The site on this RelE/StbE family toxin, a type II toxin-antitoxin mRNA interferase from Candidatus Uhrbacteria, poses a mixed chemical problem. A binder has to cover nonpolar helical side chains, satisfy the backbone hydrogen-bonding groups of a neighboring strand, and accommodate both acidic and basic residues nearby. The binder here is a 122-residue nanobody (VHH).

Target sequence: MDIVYQPMFLRRLKALTPTVQATVIAKVLLFADLKNHQTLGVHKLHGRLKDRYGFSVTPSIRIVFCYTTTKPREAHLLTVGPHDVYDT

Starting nanobody: QVQLQESGGGLVQAGGSLRLSCAASGTISSDLSVGWYRQAPGKEREFVATILGEDIIIYADSVKGRFTISRDNAKNTVYLQMNSLKPEDTAVYYCAVSSHGSIFSRRRVDYWGQGTQVTVSS

Folding the sequences together gives this model.
Amino acid sequence: MDIVYQPMFLRRLKALTPTVQATVIAKVLLFADLKNHQTLGVHKLHGRLKDRYGFSVTPSIRIVFCYTTTKPREAHLLTVGPHDVYDT
Amino acid sequence: QVQLQESGGGLVQAGGSLRLSCAASGTISSDLSVGWYRQAPGKEREFVATILGEDIIIYADSVKGRFTISRDNAKNTVYLQMNSLKPEDTAVYYCAVSSHGSIFSRRRVDYWGQGTQVTVSS
Repeated sequence: MDIVYQPMFLRRLKALTPTVQATVIAKVLLFADLKNHQTLGVHKLHGRLKDRYGFSVTPSIRIVFCYTTTKPREAHLLTVGPHDVYDT
Repeated sequence: QVQLQESGGGLVQAGGSLRLSCAASGTISSDLSVGWYRQAPGKEREFVATILGEDIIIYADSVKGRFTISRDNAKNTVYLQMNSLKPEDTAVYYCAVSSHGSIFSRRRVDYWGQGTQVTVSS
């Protein structure tokens, strides 16, 4: 599955430590293969984040993404950071 | 419009090294995704490495630890240092630029180079 990032995702990724950045990148590579989505814990979000999805990179760091309506479908990485990224 | 020209390919023995260069004819801003793909005979073009913006680097698992991508914005040039080369690295190597934040999507590449042949003999 093709992966595209939003500018906010890149900015927040750059703000993480190099060790956490490497972990995020490794998880994004796994995420690109749909077979890994269940193991990564990919799930739909609710409330103001409806139509969006998330998964954990570390116990404290999560990614929020959406799917596109294009064909073939792409995943757009929206943001990454502490669990409170869901509260905004 | 950006035009890309790869150079530095050639024949090398297994365990050897090559450095590929990709010169651009137009400005490649630091917010573009720039990377390398390769295509072996009878196979689809596959992702090798990319730079996101200035300093976020992603490698395919098959080349991680052996290949290093770098960028010289002043020279408008992207490099791929390839060490510990294996026969399975034999391919045509393509430089690629994406203006829309693509990580490793072939369909999101805006500009392709013409390719440079790398051949690794056993």

Every structure and effect described comes from a structure prediction model, and no binding has been measured. Residues are numbered sequentially along each chain, with no antibody numbering scheme.

At the start, the binder's CDR2 places Leu52 against target Tyr5, and Ile56 and Ile58 against the helices. CDR3 follows the target strand from Asp2 to Tyr5 and also reaches Glu74. Each variant is made from the baseline, meaning the best design so far, and is compared with it.

## Variant 1: S33A

Predicted affinity falls with S33A. Binder Ser33, in CDR1, only grazes target Tyr5, yet with alanine the model cannot place the nanobody reliably, so no new contacts can be read. The hydroxyl may support the local structure, but so faint a contact does not explain the loss. Serine stays.

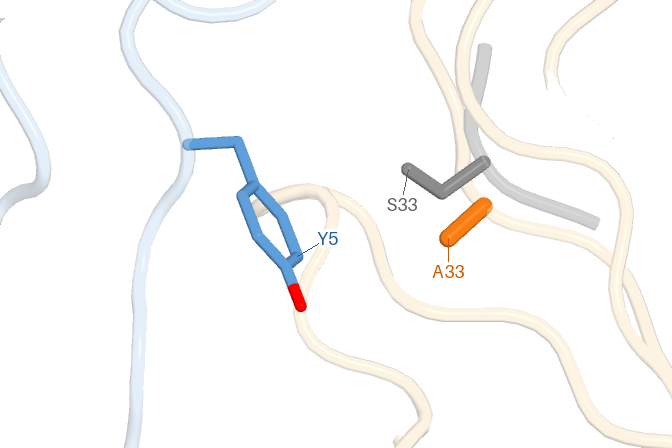
S33A beside target Tyr5, with the old side chain in gray, the new one in orange and the target in blue. Here and below, any dashes link polar atoms that lie close in one sampled model; some don't hold up in repeat predictions, and the text doesn't count them.

## Variant 2: F104L

F104L is computed to be unfavorable and is dropped. Binder Phe104, in CDR3, lies against target Ile3, Leu29 and Ala32, spanning strand and helix. The leucine variant has no dependable binding geometry. Leucine is still hydrophobic, which suggests that this patch needs the size or flat face of the ring.

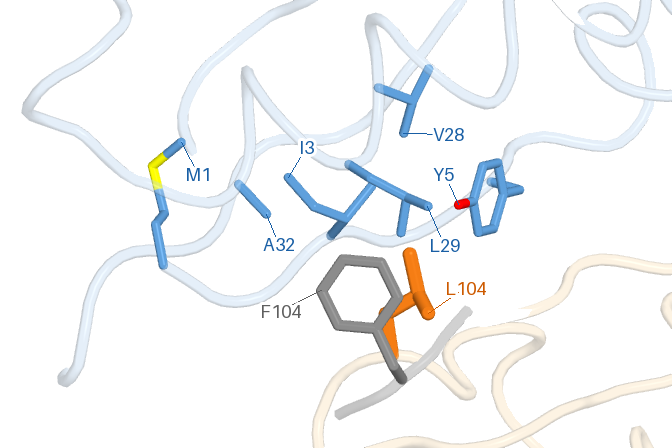
F104L among target Ile3, Tyr5, Val28, Leu29 and Ala32.

## Variant 3: S105R

The S105R variant scores below the baseline. Binder Ser105 in CDR3 rests against target Asp2. Arginine could in principle pair with that carboxylate, but the modelled complex becomes uncertain. The position may have too little room for a long side chain, and serine is retained.

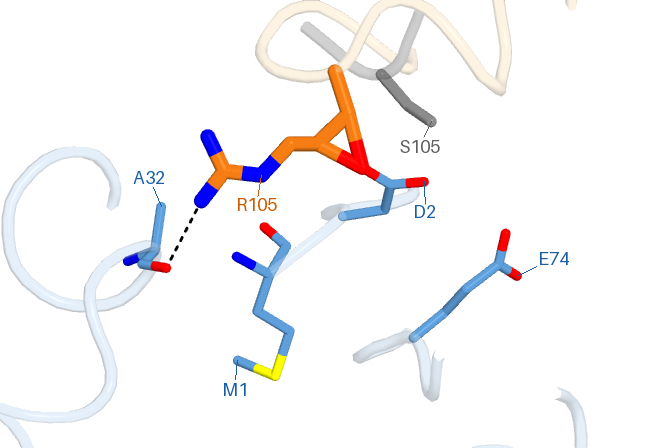
S105R with target Met1, Asp2, Ala32 and Glu74.

## Variant 4: I56T

I56T gives a poorer predicted binder and is set aside. Binder Ile56 in CDR2 contacts target Leu13 and Lys14, whose long aliphatic stem can serve as a nonpolar surface. With threonine, no clear docking emerges. A shorter, more polar side chain probably covers this helix less well.

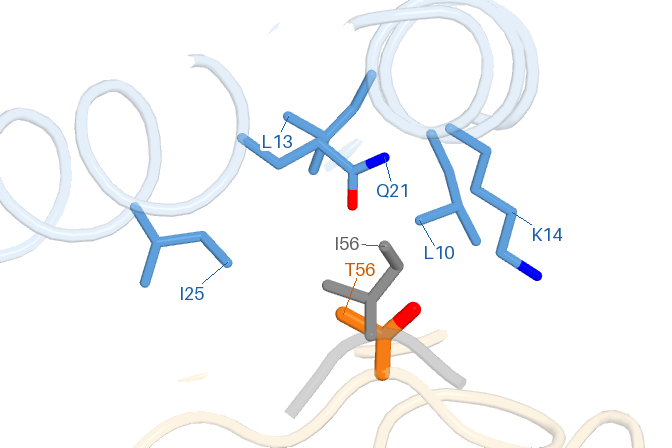
I56T near target Leu10, Leu13, Lys14, Gln21 and Ile25.

## Variant 5: H100I

The predicted effect of H100I is negative. Binder His100 in CDR3 makes only marginal contact with target Val4 and Tyr5, and the isoleucine variant cannot be positioned with confidence. The contacts offer little explanation, though a branched side chain might alter the loop's shape. Histidine remains.

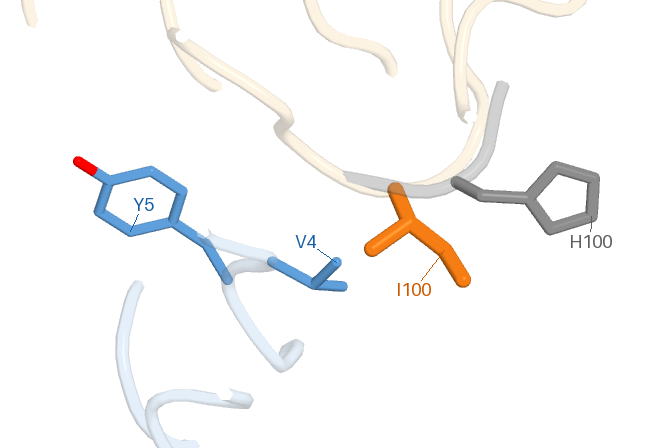
H100I next to target Val4 and Tyr5.

## Variant 6: G101D

With G101D, predicted affinity falls, so the baseline is unchanged. Binder Gly101 in CDR3 forms a main-chain hydrogen bond with the backbone of target Tyr5. The aspartate model is too uncertain to show whether it survives. One possible cost is a charge held close to the paired backbones, where it would lose water without gaining a partner.

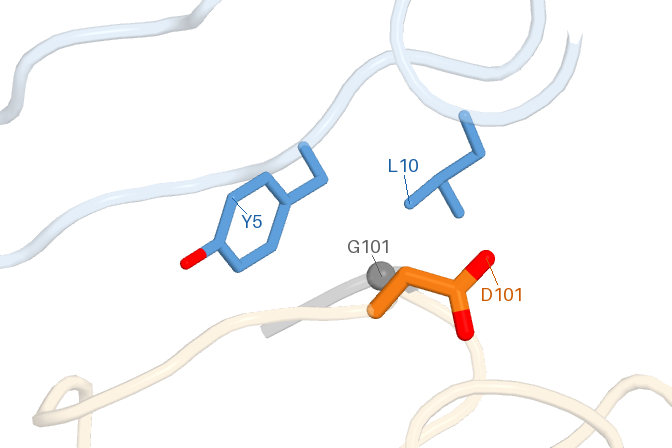
G101D with target Tyr5 and Leu10.

## Variant 7: S105P and R108L

Together, S105P and R108L score below the baseline, and neither is kept. In the binder's CDR3, Ser105 touches target Asp2, while Arg108 lies on Val4 and forms a salt bridge with Glu74. The variant yields no trustworthy complex. Proline restricts the backbone and leucine cannot pair with an acid, so either or both could be responsible.

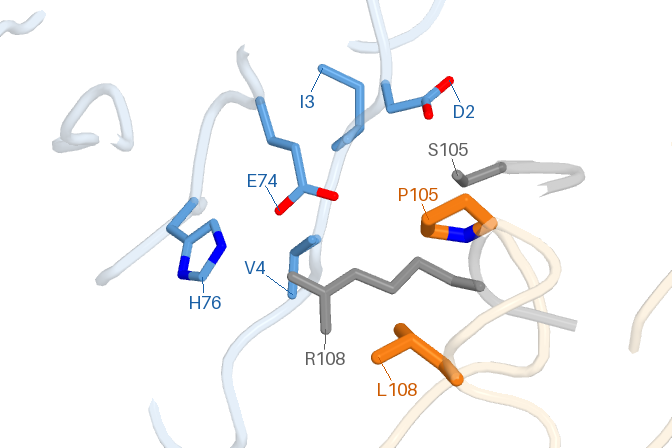
S105P and R108L with target Asp2, Ile3, Val4, Glu74 and His76.

## Variant 8: R107Q

R107Q leaves predicted affinity about unchanged. Binder Arg107 in CDR3 forms a salt bridge with target Asp2 and leans on Pro72. Glutamine instead hydrogen-bonds to the Pro72 backbone and to Glu74, and both it and binder Arg108 now pack against Glu74. The new polar contacts appear to offset the lost ion pair. The baseline keeps arginine.

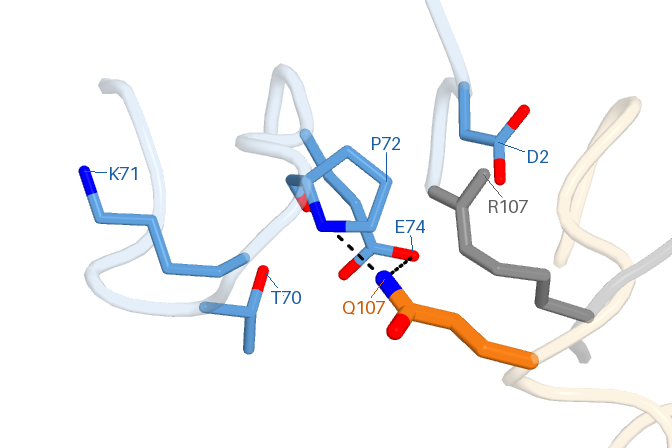
R107Q among target Asp2, Thr70, Lys71, Pro72 and Glu74.

## Variant 9: I103G

I103G is computed to be unfavorable and is discarded. Binder Ile103 in CDR3 pairs its backbone with that of target Ile3 and also presses against Tyr5. With glycine, the nanobody's placement is unresolved. Glycine can make the same hydrogen bond, so lost packing and a looser loop are the likelier causes.

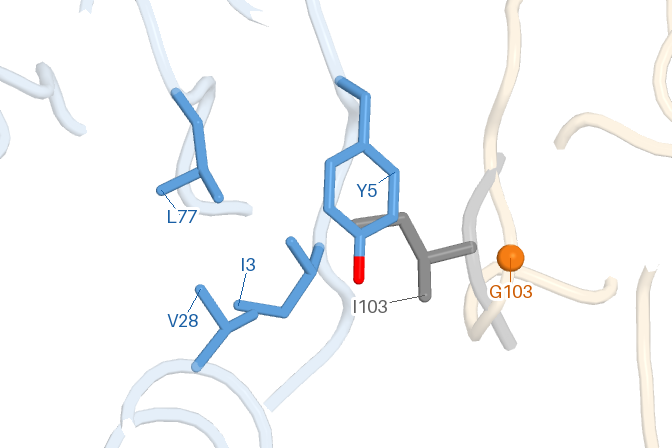
I103G with target Ile3, Tyr5, Val28 and Leu77.

## Variant 10: F104I

The F104I variant is a poorer predicted binder. It gives no reliable structure to compare with the contacts of binder Phe104 on target Ile3, Leu29 and Ala32. Both leucine and isoleucine now fall short here, supporting the inference that hydrophobicity without the ring's shape is insufficient. Phenylalanine stays.

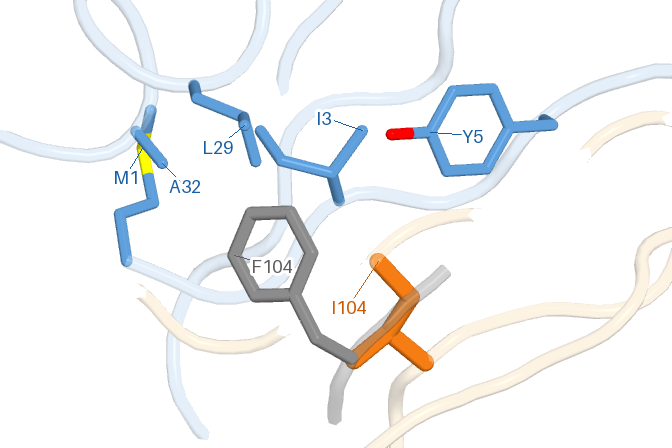
F104I among target Ile3, Tyr5, Leu29 and Ala32.

## Variant 11: R108E

R108E has a negative predicted effect and is not adopted. Binder Arg108 offers a nonpolar stem to target Val4 and a positive tip to Glu74. Glutamate would put like charges side by side. Repulsion is a reasonable explanation, although the new complex is too poorly defined to show it.

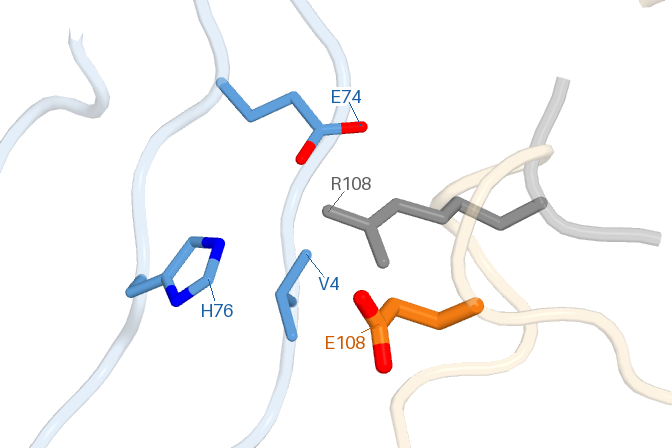
R108E near target Val4, Glu74 and His76.

## Variant 12: I58F

Predicted affinity rises with I58F. Binder Ile58 in CDR2 sits on target Ile25 and Leu29, and phenylalanine keeps those contacts while also reaching Val28. These residues form a nonpolar face on one helix, which the larger ring seems to cover more fully. This variant becomes the baseline.

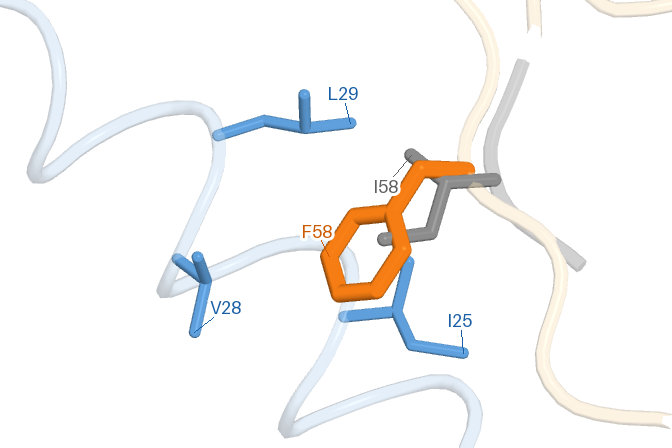
I58F against target Ile25, Val28 and Leu29.

## Variant 13: I56M and I57R

The combination of I56M and I57R scores far below the baseline. In the current CDR2, binder Ile56 contacts target Leu10, Leu13 and Lys14, while Ile57 just brushes Ile25. The variant has no well-defined binding mode. Methionine adds flexibility and arginine brings charge near a nonpolar surface, but their effects cannot be separated. Both isoleucines remain.

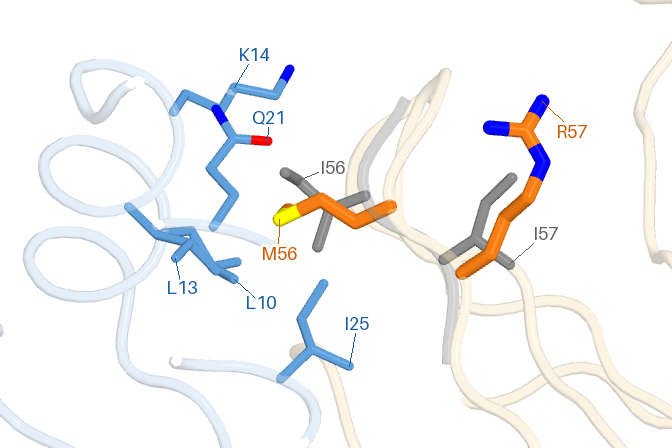
I56M and I57R with target Leu10, Leu13, Lys14, Gln21 and Ile25.

## Variant 14: G53P

G53P is computed to be strongly favorable and is carried forward. Binder Gly53 in CDR2 has no consistent contact with the target, whereas proline settles against Leu10. Other binder residues adjust too: Ser33 gains a hydrogen bond to target Tyr5, Glu54 gains packing and a backbone hydrogen bond with Lys14, and Ile56 loses contact with Leu10 and Lys14.

Proline supplies nonpolar surface and restricts a previously flexible backbone. The spread of changes suggests that it also holds the loop in a shape suited to the helix.

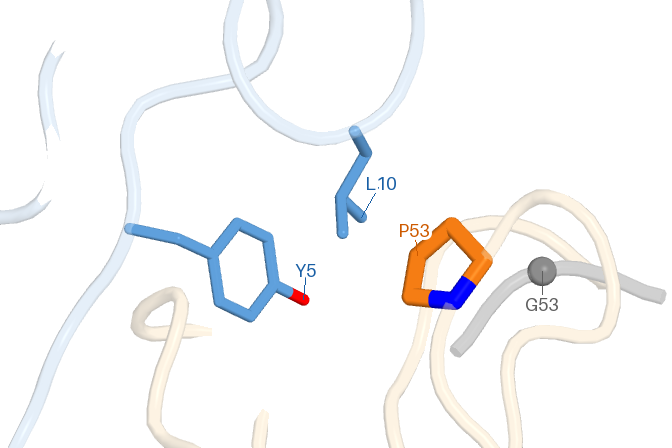
G53P beside target Tyr5 and Leu10.

## Variant 15: E54L and G101Q

E54L with G101Q makes a better predicted binder, and both enter the baseline. In CDR2, binder Leu54 retains the packing and backbone hydrogen bond with target Lys14 and extends to Leu10 and Arg11. In CDR3, Gln101 preserves the main-chain bond to target Tyr5 and adds packing against Tyr5 and Pro7. Binder Ile56 regains its contact with Lys14, while Ser33 loses its hydrogen bond to Tyr5.

Each new side chain covers more of the target, so neither can take sole credit. The tolerance of glutamine does suggest that the earlier G101D result reflects aspartate's charge or shape more than a need for glycine, although the baseline has since changed.

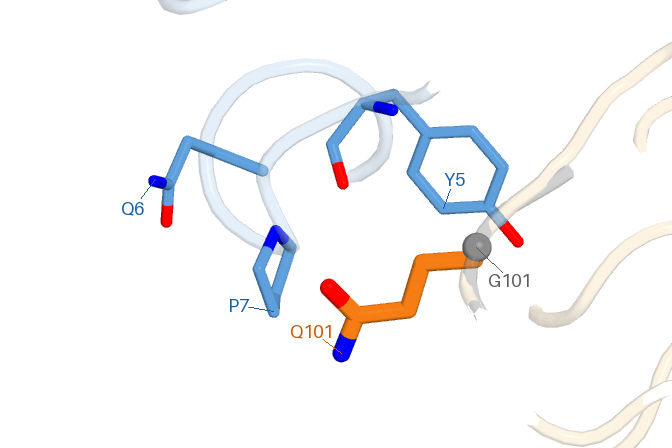
G101Q with target Tyr5, Gln6 and Pro7.

## Variant 16: F58Y

Predicted affinity falls sharply with F58Y. Binder Tyr58 touches target Ile25, Val28 and Leu29 just as phenylalanine does, while binder Ile103 loses its packing against target Ile3. These modest changes hardly account for the size of the drop. The added hydroxyl may be buried without a hydrogen-bond partner, or may crowd the interface. Phe58 is retained.

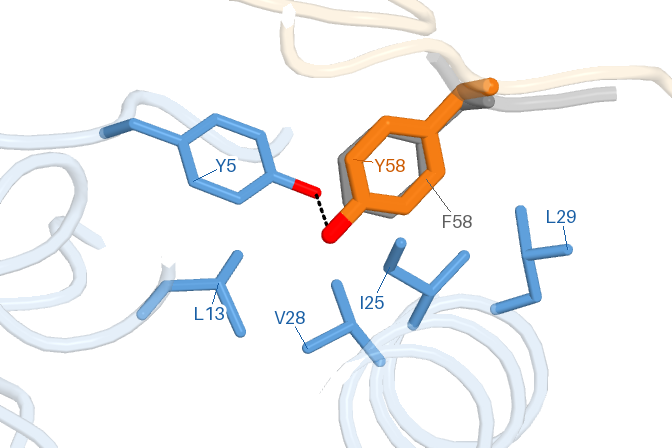
F58Y among target Tyr5, Leu13, Ile25, Val28 and Leu29.

## Variant 17: Y59L

The predicted effect of Y59L is about neutral. Whether tyrosine or leucine, binder residue 59 in CDR2 only skims target Leu29. It is probably too peripheral for the exchange to matter, and tyrosine stays.

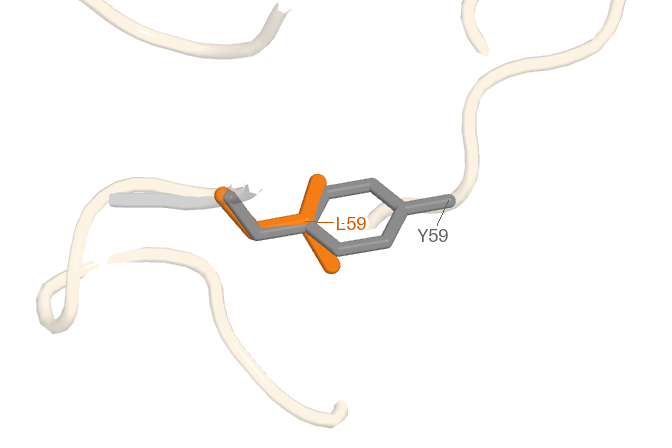
Y59L on the binder, with no target residue close enough to be drawn.

## Variant 18: D55T

D55T scores roughly level with the baseline and is not taken up. Binder Asp55 in CDR2 makes no persistent target contact, and threonine only just reaches Lys14. The aspartate has no salt bridge to lose, which may be why removing its charge matters so little.

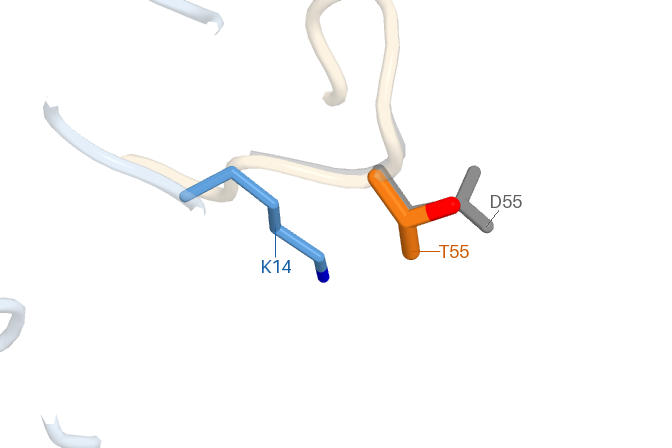
D55T near target Lys14.

## Variant 19: R108Y

With R108Y, predicted affinity holds about steady. Binder Arg108 gives up its contact with target Val4 and its salt bridge to Glu74, while tyrosine hydrogen-bonds to Glu74 and packs against it. Read alongside R108E, this suggests that a hydrogen-bond donor can stand in for the positive charge, whereas an acid cannot. Arginine remains in the baseline.

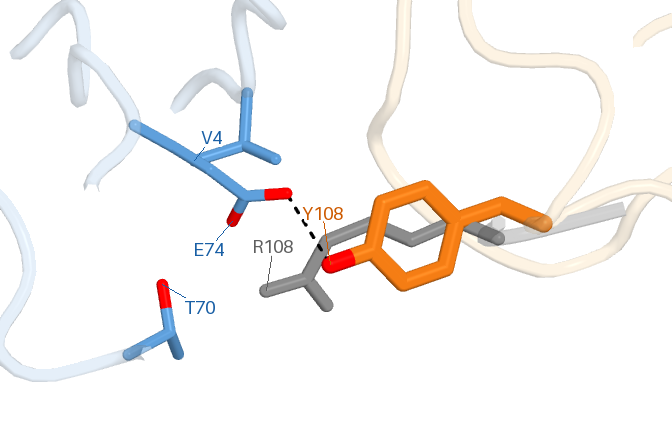
R108Y with target Val4, Thr70 and Glu74.

## The resulting design

The best design is variant 15, which carries G53P, E54L, I58F and G101Q. It is a far better predicted binder than the starting nanobody, and its interface is modelled with confidence.

Final nanobody: QVQLQESGGGLVQAGGSLRLSCAASGTISSDLSVGWYRQAPGKEREFVATILPLDIIFYADSVKGRFTISRDNAKNTVYLQMNSLKPEDTAVYYCAVSSHQSIFSRRRVDYWGQGTQVTVSS

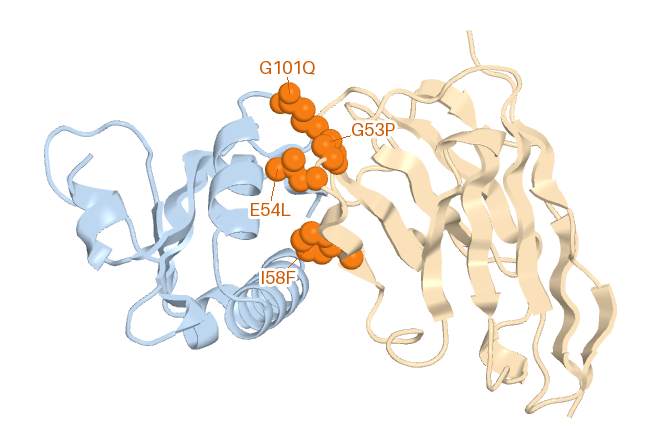
The whole final complex, with the target in pale blue, the binder in pale orange and the side chains that differ from the start as orange spheres.

## What this target wants from a binder

On the helices, the predictions favor a nonpolar, conformationally restricted CDR2. Binder Pro53 meets target Leu10, Leu54 spans Leu10, Arg11 and Lys14, and Ile56 covers Leu13 and Lys14. Phe58 lies across target Ile25, Val28 and Leu29. The unchanged Leu52 links target Leu10 with Tyr5.

Along the strand, they favor backbone pairing from binder residues 101 and 103 to target Tyr5 and Ile3, supported by isoleucine at 103, an aromatic ring at 104 and a small polar serine at 105 beside Asp2. Glutamine fits at 101, though it is tested only together with Leu54. Near target Asp2 and Glu74, binder positions 107 and 108 appear to need hydrogen-bond donors: arginine serves at both, and glutamine at 107 or tyrosine at 108 does about as well.

The predictions argue against a hydroxyl on the ring at binder position 58, threonine at 56, acids at 101 or 108, glycine at 103, and leucine or isoleucine at 104. Positions 55 and 59 tolerate the substitutions tried. Light contact alone does not make a position free to change, however, since the model prefers Ser33 and His100 to their tested replacements.